# Mutating an antibody Fv against a bacterial Hsp90 ATPase activator homologue

The target is a bacterial Activator of Hsp90 ATPase homologue 1/2-like C-terminal domain-containing protein.

Target sequence: MKISIEAHIEQEIEAVWWAWNDPDCIARWNAASSDWHTTGSRVDLVVGGRFCHHMAAKDGSAGFDFTGTFTRVEAPTRLSFVMDDGREVDVQFASEPGGTWVQETFDAETSHTPAQQQAGWQGILDNFKRYVEAAG

Starting Fv, numbered sequentially along each chain: VH: QVQLVQSGAEVKKPGSSVKVSCKASGPSFTNNYIHWVRQAPGQGLEWIGRIYPGDDETNYNQKFKGRATITADKSTSTAYMELSSLRSEDTAVYYCARGYIKRISSLSYWGQGTLVTVSS VL: QIQLTQSPSSLSASVGDRVTITCSASSSFGTLYWYQQKPGKAPKAWIYYASYLESGVPSRFSGSGSGTDYTLTISSLQPEDFATYYCQQNDGKLYTFGGGTKVEIK

Backbone model:
């Protein structure tokens, strides 16, 4: 089962693309809420390259690694990867009037409802939108 | 459009401190890291640390931890780097630098540099 | 902390030569940036994200690599290319510069 989320971001496609993939940017935007943050990022942005983002609760109560392997890197329009659990993610970027459209499509996991997963992933995408629009 | 203008050259004695300023013009001071980099005469570039002025998060090269203090004043769009317990080996040109939204980790904007000379 | 090793530390070359500079990281931290610096000047951002040229950088420059090993290549060296080149990497928190490679006219 695949779930899709999207946002319109009021920035140029190149700025959106690099903010998505730059570890410094990721550390600022990659959290759905203010109680979480990303504390370490590695991104090898080529087909077959690996990424790892350490995501943690700010109070120290929990943490996990978000890890995977890129399967498509077509700057600045298309990015695909497979997570280490085998779930696929596809990200599309398109220039449009006033900014950049972003769509993210991912394989659902089975331990949460589709609605919970959509809300969580959309929350992170919305935080990304706020970050990129403020940085520019 | 982004410009970084640093304070003037300084001559210091060993054991003292120096505070270099970096005034940023242009947009988004609070939403971009300001970095400090130094270069001793005839030597390479050495990263000291950085600040995110929006929340005052700092990160330091371990070599300078305990001696370097980086701060920012949002009201004047000015970052500061203070280096304490100066030694002759701290004689260098000190730069502030900032990324550009399209490639934030690439330091695209540099201040003119501030020569700090430590001599007895 | 990231450690970056540049090779060579210096080289002498003639106009028209092909020049290759390497940068090796202590571990795979993702991507890598290159800077050009001329004497008495601040560094200039030159190559970002391993292989993309900054605006105004001549097409004779190229960057490549992934993981721990990266190169900067000048296909046909020109007089204005004599400078020191630095690599730089970050781990999402800390930044490190390589030791630099000075390219001198023979």
């Amino acid at each position: 089962m695949k779930i899709s989320i999207e946002a319109h971001i009021e920035q140029e496609i190149e700025a959106v693309w690099w903010a998505w993939n730059d570890p410094d940017c990721i550390a600022r935007w990659n959290a759905a809420s203010s109680d979480w943050h990303t504390t370490g990022s590695r991104v090898d942005l080529v087909v077959g390259g690996r990424f790892c983002h350490h995501m943690a609760a700010k109070d120290g109560s929990a943490g996990f690694d978000f890890t995977g392997t890129f399967t498509r890197v077509e700057a600045p329009t298309r990015l695909s990867f497979v997570m280490d659990d085998g779930r696929e993610v596809d990200v599309q970027f398109a220039s449009e009037p006033g900014g950049t459209w972003v769509q993210e499509t991912f394989d659902a996991e089975t331990s949460h409802t589709p609605a919970q997963q959509q809300a969580g992933w959309q929350g992170i995408l919305d935080n990304f939108k706020r970050y990129v629009e403020a940085a520019g | 459009q982004v410009q970084l203008v640093q304070s003037g050259a300084e001559v210091k004695k060993p054991g003292s401190s120096v505070k270099v300023s970096c005034k940023a013009s242009g947009p988004s001071f609070t939403n971009n890291y300001i970095h400090w980099v130094r270069q001793a005469p005839g030597q390479g570039l050495e990263w000291i640390g950085r600040i995110y002025p929006g929340d005052d998060e700092t990160n330091y090269n371990q070599k300078f931890k305990g001696r370097a203090t980086i701060t920012a004043d949002k009201s004047t769009s000015t970052a500061y780097m203070e280096l304490s317990s100066l030694r002759s080996e701290d004689t260098a040109v000190y730069y502030c630098a900032r990324g550009y939204i399209k490639r934030i980790s690439s330091l695209s904007y540099w201040g003119q540099g501030t020569l700090v000379t430590v001599s007895s | 902390q990231i450690q970056l090793t540049q090779s060579p530390s210096s080289l002498s070359a003639s106009v028209g030569d092909r020049v290759t500079i390497t940068c090796s990281a202590s571990s795979s931290f993702g991507t890598l940036y290159w800077y050009q610096q001329k004497p008495g000047k601040a560094p200039k951002a030159w190559i970002y994200y391993a292989s993309y040229l900054e605006s105004g950088v001549p097409s004779r420059f190229s960057g490549s690599g992934s993981g721990t090993d990266y190169t900067l290549t000048i296909s046909s060296l020109q007089p204005e290319d004599f400078a020191t080149y630095y690599c730089q990497q970050n781990d999402g928190k800390l930044y490190t510069f390589g030791g630099g490679t000075k390219v001198e006219i023979k």

All structures here are computer-generated, and all effects on binding are predicted from them rather than measured.

Variant 1. Model output for G to S at VL position 92: essentially unaltered binding to the target. In the starting Fv, which is the first template, this CDR-L3 glycine grazes target P23, D24 and A27, whereas serine brushes T39, G40 and S41. Nearby, VL K93 gains a hydrogen bond to the backbone of target T39, but other contacts are lost, including that of VH Y33 with target R28. The gains and losses appear to cancel, and the template keeps its glycine.

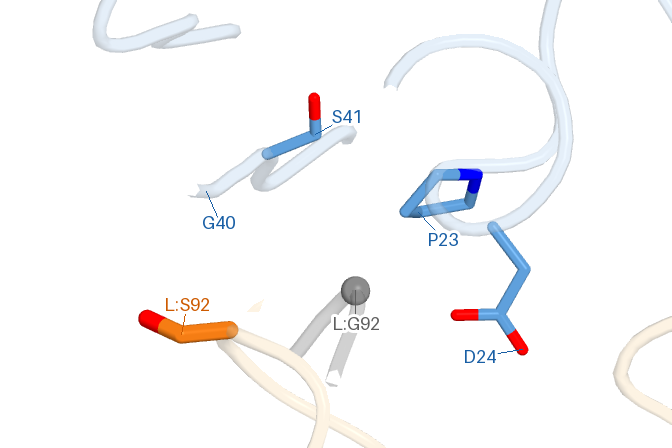
G to S at VL position 92 near target P23, D24, G40 and S41, with the old side chain in gray, the new one in orange and target residues in blue. These views use one predicted model apiece and draw its polar contacts as dashes; some don't hold up in repeat predictions, and the text doesn't count them.

Variant 2. Per the model, S to N at VH position 105 probably lowers affinity for the target sharply. This CDR-H3 serine hydrogen-bonds to target D22 through both its backbone and its hydroxyl group. The variant cannot be placed reliably on the target, so its contacts are unknown. Asparagine can also donate hydrogen bonds, but its larger amide may not fit the geometry that serine satisfies. Serine stays.

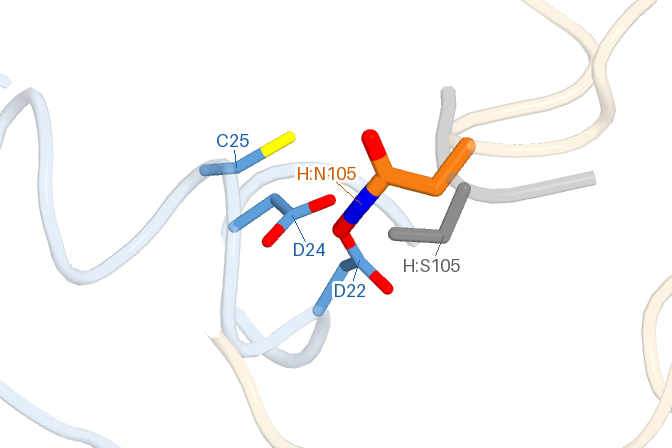
S to N at VH position 105, with target D22, D24 and C25.

Variant 3. It would seem that I to L at VH position 101 leaves predicted affinity higher. Isoleucine, in CDR-H3, rests against A135 and G136 at the target's C-terminal end. Leucine keeps both contacts and also reaches target Q11, A15 and V132. The two side chains are the same size, but leucine branches farther from the backbone, which plausibly lets it cover more of this largely nonpolar patch. The variant becomes the template.

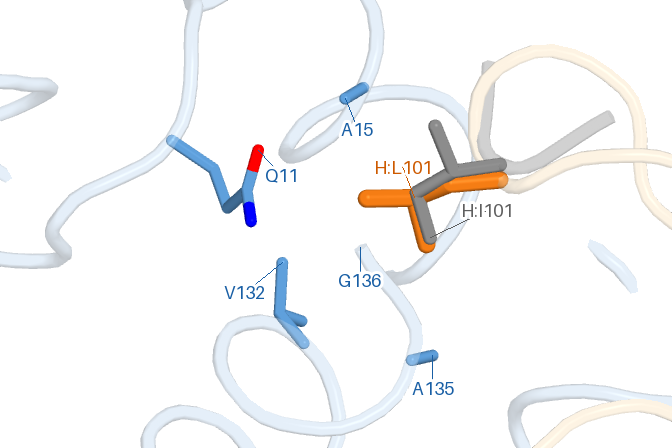
I to L at VH position 101, with target Q11, A15, V132, A135 and G136.

Variant 4. So, S to G at VH position 105 versus the template: the variant is predicted to bind far more weakly. Glycine lacks the hydroxyl that bonds to target D22 and may also loosen the loop, and no dependable bound structure emerges. Since both a larger residue and a smaller one fare badly, the position seems to need serine's combination of small size and hydrogen bonding. The mutation is dropped.

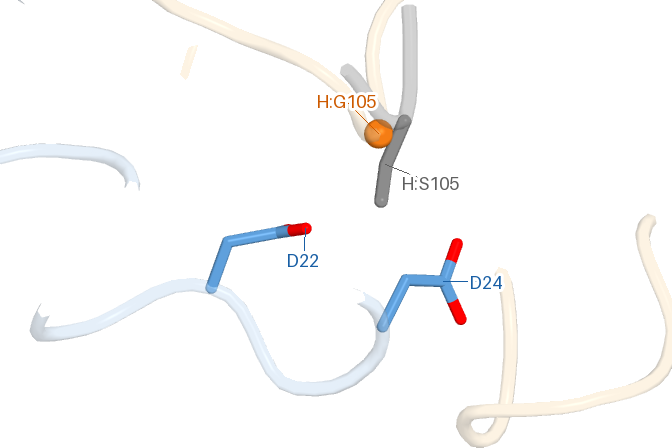
S to G at VH position 105, with target D22 and D24.

Variant 5. As a variant of the template, Y to I at VL position 33 is expected to be about as effective a binder. The CDR-L1 tyrosine only skims target D22, and isoleucine makes no consistent contact. VL T31 and Y49 gain packing against target P23 and D22 respectively, while VH L101 loses target V132. The ring at position 33 apparently contributes little, and the template is unchanged.

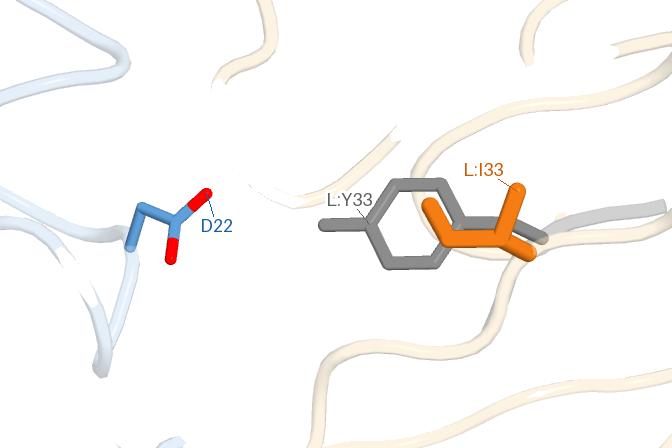
Y to I at VL position 33, with target D22.

Variant 6. Model output for K to F at VH position 102: improved binding to the target. In the template, this CDR-H3 lysine lies against target E14 and forms a salt bridge with it. Phenylalanine instead settles among target A15, A19, Y131, V132 and A135, a hydrophobic surface formed by helices. Burying a ring there is probably worth more than a salt bridge that competes with water. Elsewhere, VH Y33 gains a hydrogen bond to target R28 and VH R103 meets target W18, while VH S28 and N31 lose hydrogen bonds to the target's C-terminal backbone. F102 joins L101 in the template.

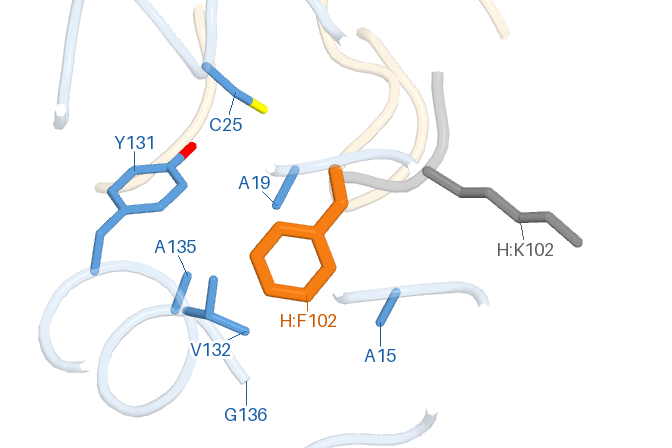
K to F at VH position 102, with the old binder laid onto the new pose beside target A15, A19, Y131, V132 and A135.

Variant 7. Per the model, Y to K at VL position 49 probably causes a large drop in affinity. The CDR-L2 tyrosine does two jobs, packing against target W18 and D22 and hydrogen-bonding to D22. Lysine could in principle pair with that aspartate, but the model finds no convincing way to seat the variant. A flexible, charged chain is likely a poor substitute for a flat ring beside tryptophan. The template retains tyrosine.

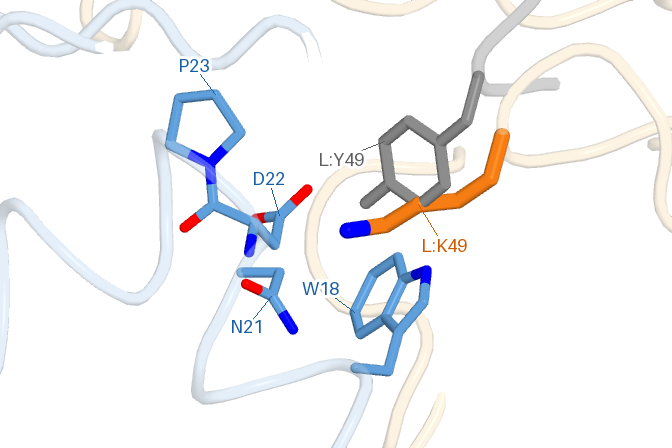
Y to K at VL position 49, with target W18, N21, D22 and P23.

Variant 8. Three VH mutations come together: R to Y at position 50, Y to R at position 52 and F to L at position 102. It would seem that they leave predicted affinity much lower. In the template, VH R50 forms a salt bridge with target D24, VH Y52 lies against target R28, and VH F102 covers the hydrophobic patch. The variant's placement is uncertain. Removing a charge pair, setting one arginine beside another and shrinking a hydrophobic side chain could each do harm, but their effects cannot be separated here. None is kept.

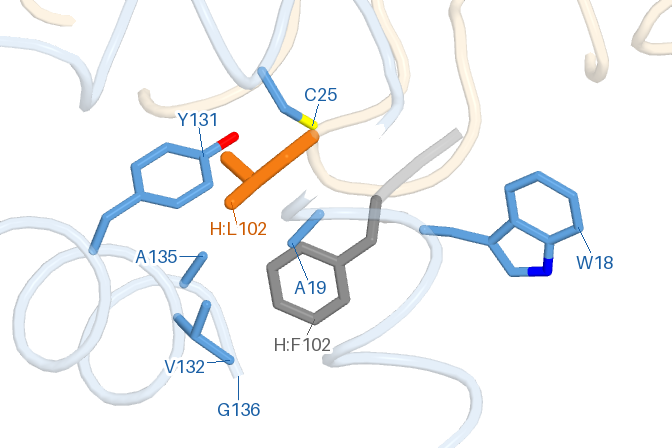
F to L at VH position 102, with the variant laid onto the template's pose beside target W18, A19, Y131, V132 and A135.

Variant 9. So, Y to T at VH position 52 versus the template: the variant binds far more weakly in the model. The CDR-H2 tyrosine packs against target R28, which threonine scarcely reaches. The loss spreads, as VH Y33 gives up its hydrogen bond to that arginine and VH D55 and E57 lose their salt bridges to it. This suggests that the ring holds target R28 where its polar partners can engage it. The template stands.

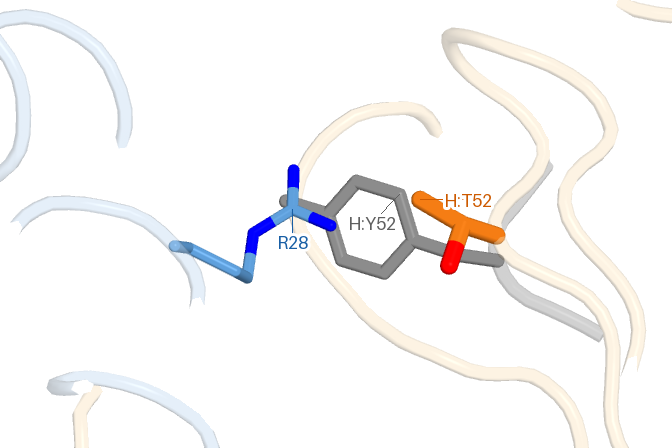
Y to T at VH position 52, with target R28.

Variant 10. The mutations are Y to F at VH position 33, Y to F at VL position 33 and Y to L at VL position 49. This variant of the template is predicted to be a much weaker binder. It yields no trustworthy complex, so only the old contacts offer clues. The mutations remove the hydroxyl through which VH Y33 bonds to target R28, along with the ring and hydroxyl that VL Y49 presents to target W18 and D22. VL Y33, which only brushes target P23 and tolerates isoleucine, is the least likely cause, though no mutation is isolated. All three are discarded.

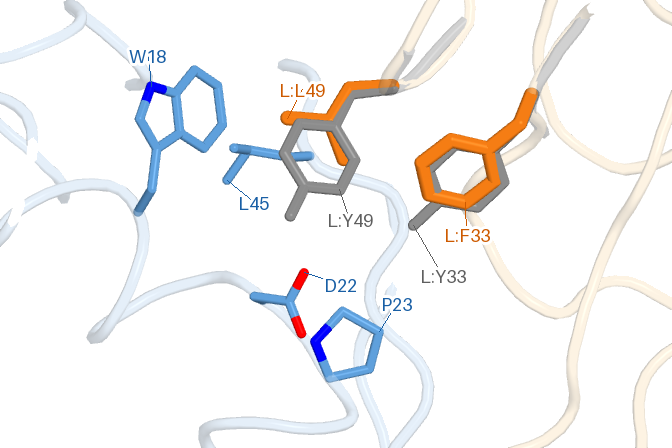
Y to L at VL position 49 and Y to F at VL position 33, laid onto the template's pose beside target W18, D22, P23 and L45.

Variant 11. Model output for D to E at VH position 55, T to V at VL position 31 and Y to K at VL position 48: greatly impaired binding. VH E55 preserves the salt bridge to target R28. VL V31 packs against target P23 and V43, where threonine makes a backbone hydrogen bond with V43. VL K48, in the framework, still lies against target W18, as the tyrosine does. Losing the hydrogen bond or the aromatic ring may matter, but the contacts do not explain so large a fall. The template is retained.

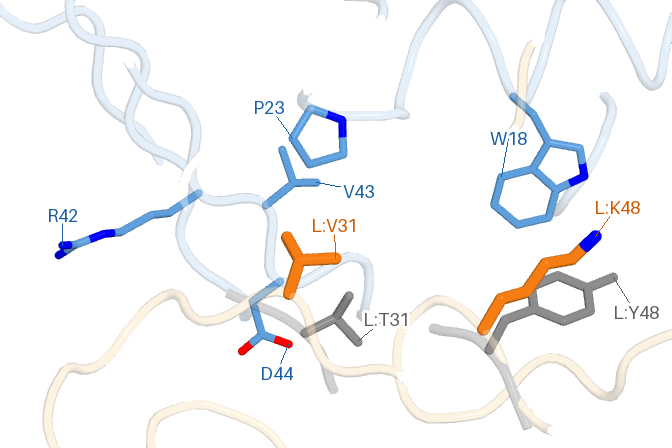
T to V at VL position 31 and Y to K at VL position 48, with target W18, P23, R42, V43 and D44.

Variant 12. Per the model, Y to K at VH position 33 probably lowers affinity severely. This CDR-H1 tyrosine lies across target D24 and R28 and hydrogen-bonds to the latter. With lysine, the binding arrangement can no longer be predicted with confidence. The mutation removes both ring and hydroxyl, and repulsion from target R28 may outweigh any attraction to D24. Tyrosine remains.

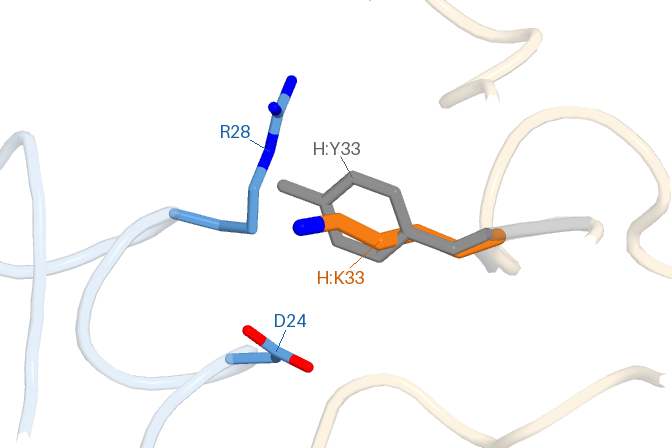
Y to K at VH position 33, laid onto the template's pose beside target D24 and R28.

Variant 13. It would seem that I to P at VH position 104, G to I at VL position 30 and Y to L at VL position 33 together leave computed affinity higher. Proline has no backbone NH and gives up isoleucine's hydrogen bond to target D22, but packs against D22 as well as D24 and C25. VL I30, like glycine, only grazes target V43 and D44, and VL L33 has no lasting contact. Around them, VL T31 and N90 gain hydrogen bonds to target V43 and D24 respectively, while VH S105 loses its contacts with target P23 and D24. Proline may stiffen CDR-H3, or the VL mutations may reposition their neighbours, so the credit belongs to the set. All three enter the template.

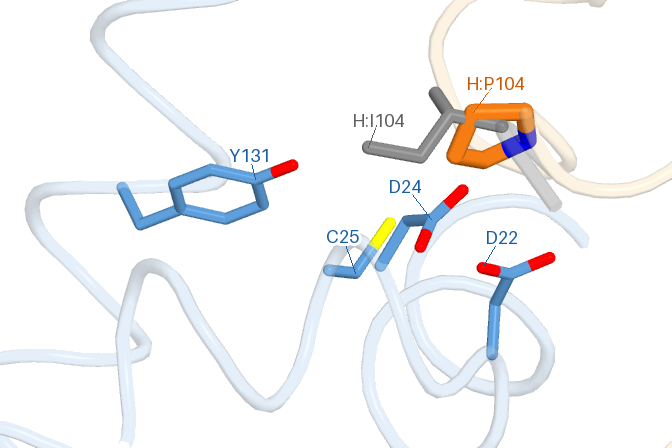
I to P at VH position 104, with target D22, D24, C25 and Y131.

Variant 14. So, Y to F at VH position 52 versus the template: the two are predicted to bind about equally. Phenylalanine packs against target R28 as tyrosine does, and VH F102 gains a backbone hydrogen bond with target A19. Set beside the threonine variant, this implies that the ring matters at position 52 and the hydroxyl is dispensable. The template keeps tyrosine.

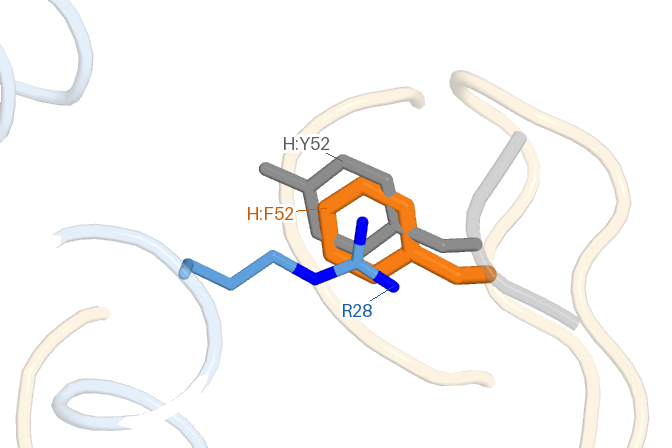
Y to F at VH position 52, with target R28.

The best design overall is variant 13, which carries L101, F102 and P104 in VH and I30 and L33 in VL. Its interface is modelled with confidence, and it is predicted to bind far better than the starting Fv.

Final sequence: VH: QVQLVQSGAEVKKPGSSVKVSCKASGPSFTNNYIHWVRQAPGQGLEWIGRIYPGDDETNYNQKFKGRATITADKSTSTAYMELSSLRSEDTAVYYCARGYLFRPSSLSYWGQGTLVTVSS VL: QIQLTQSPSSLSASVGDRVTITCSASSSFITLLWYQQKPGKAPKAWIYYASYLESGVPSRFSGSGSGTDYTLTISSLQPEDFATYYCQQNDGKLYTFGGGTKVEIK

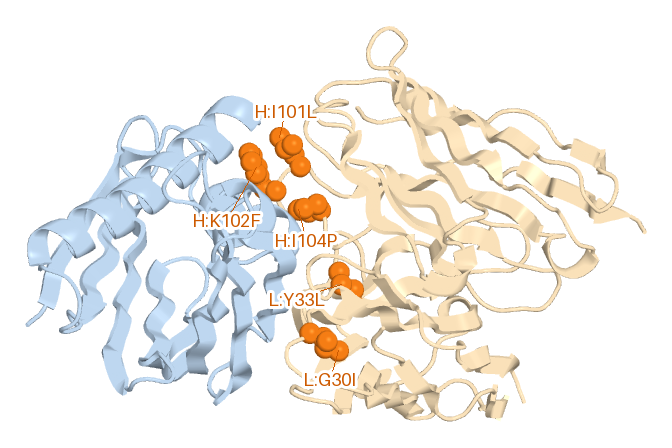
The whole final complex, with the target in pale blue, the binder in pale orange and side chains that differ from the start as orange spheres.

Against this target, the predictions favor hydrophobic CDR-H3 residues facing A15, A19, V132 and A135, with leucine at VH 101 and phenylalanine at VH 102. Target R28 is best served by tyrosine at VH 33, an aromatic ring at VH 52 and acidic side chains at VH 55 and 57. The target's acidic D22 takes hydrogen bonds from VH S105 and VL Y49, while its D24 pairs with VH R50 and bonds to VL N90 and Y95. Tyrosines at VL 48, 49 and 52 pack around target W18. Proline at VH 104 is favored in combination with VL I30 and L33, and VL 33 and 92 appear to have room for variation.

The predictions argue against asparagine or glycine at VH 105, a small side chain at VH 52, and lysine in place of the tyrosine at VH 33 or VL 49, even though an acidic target residue lies next to each of those rings.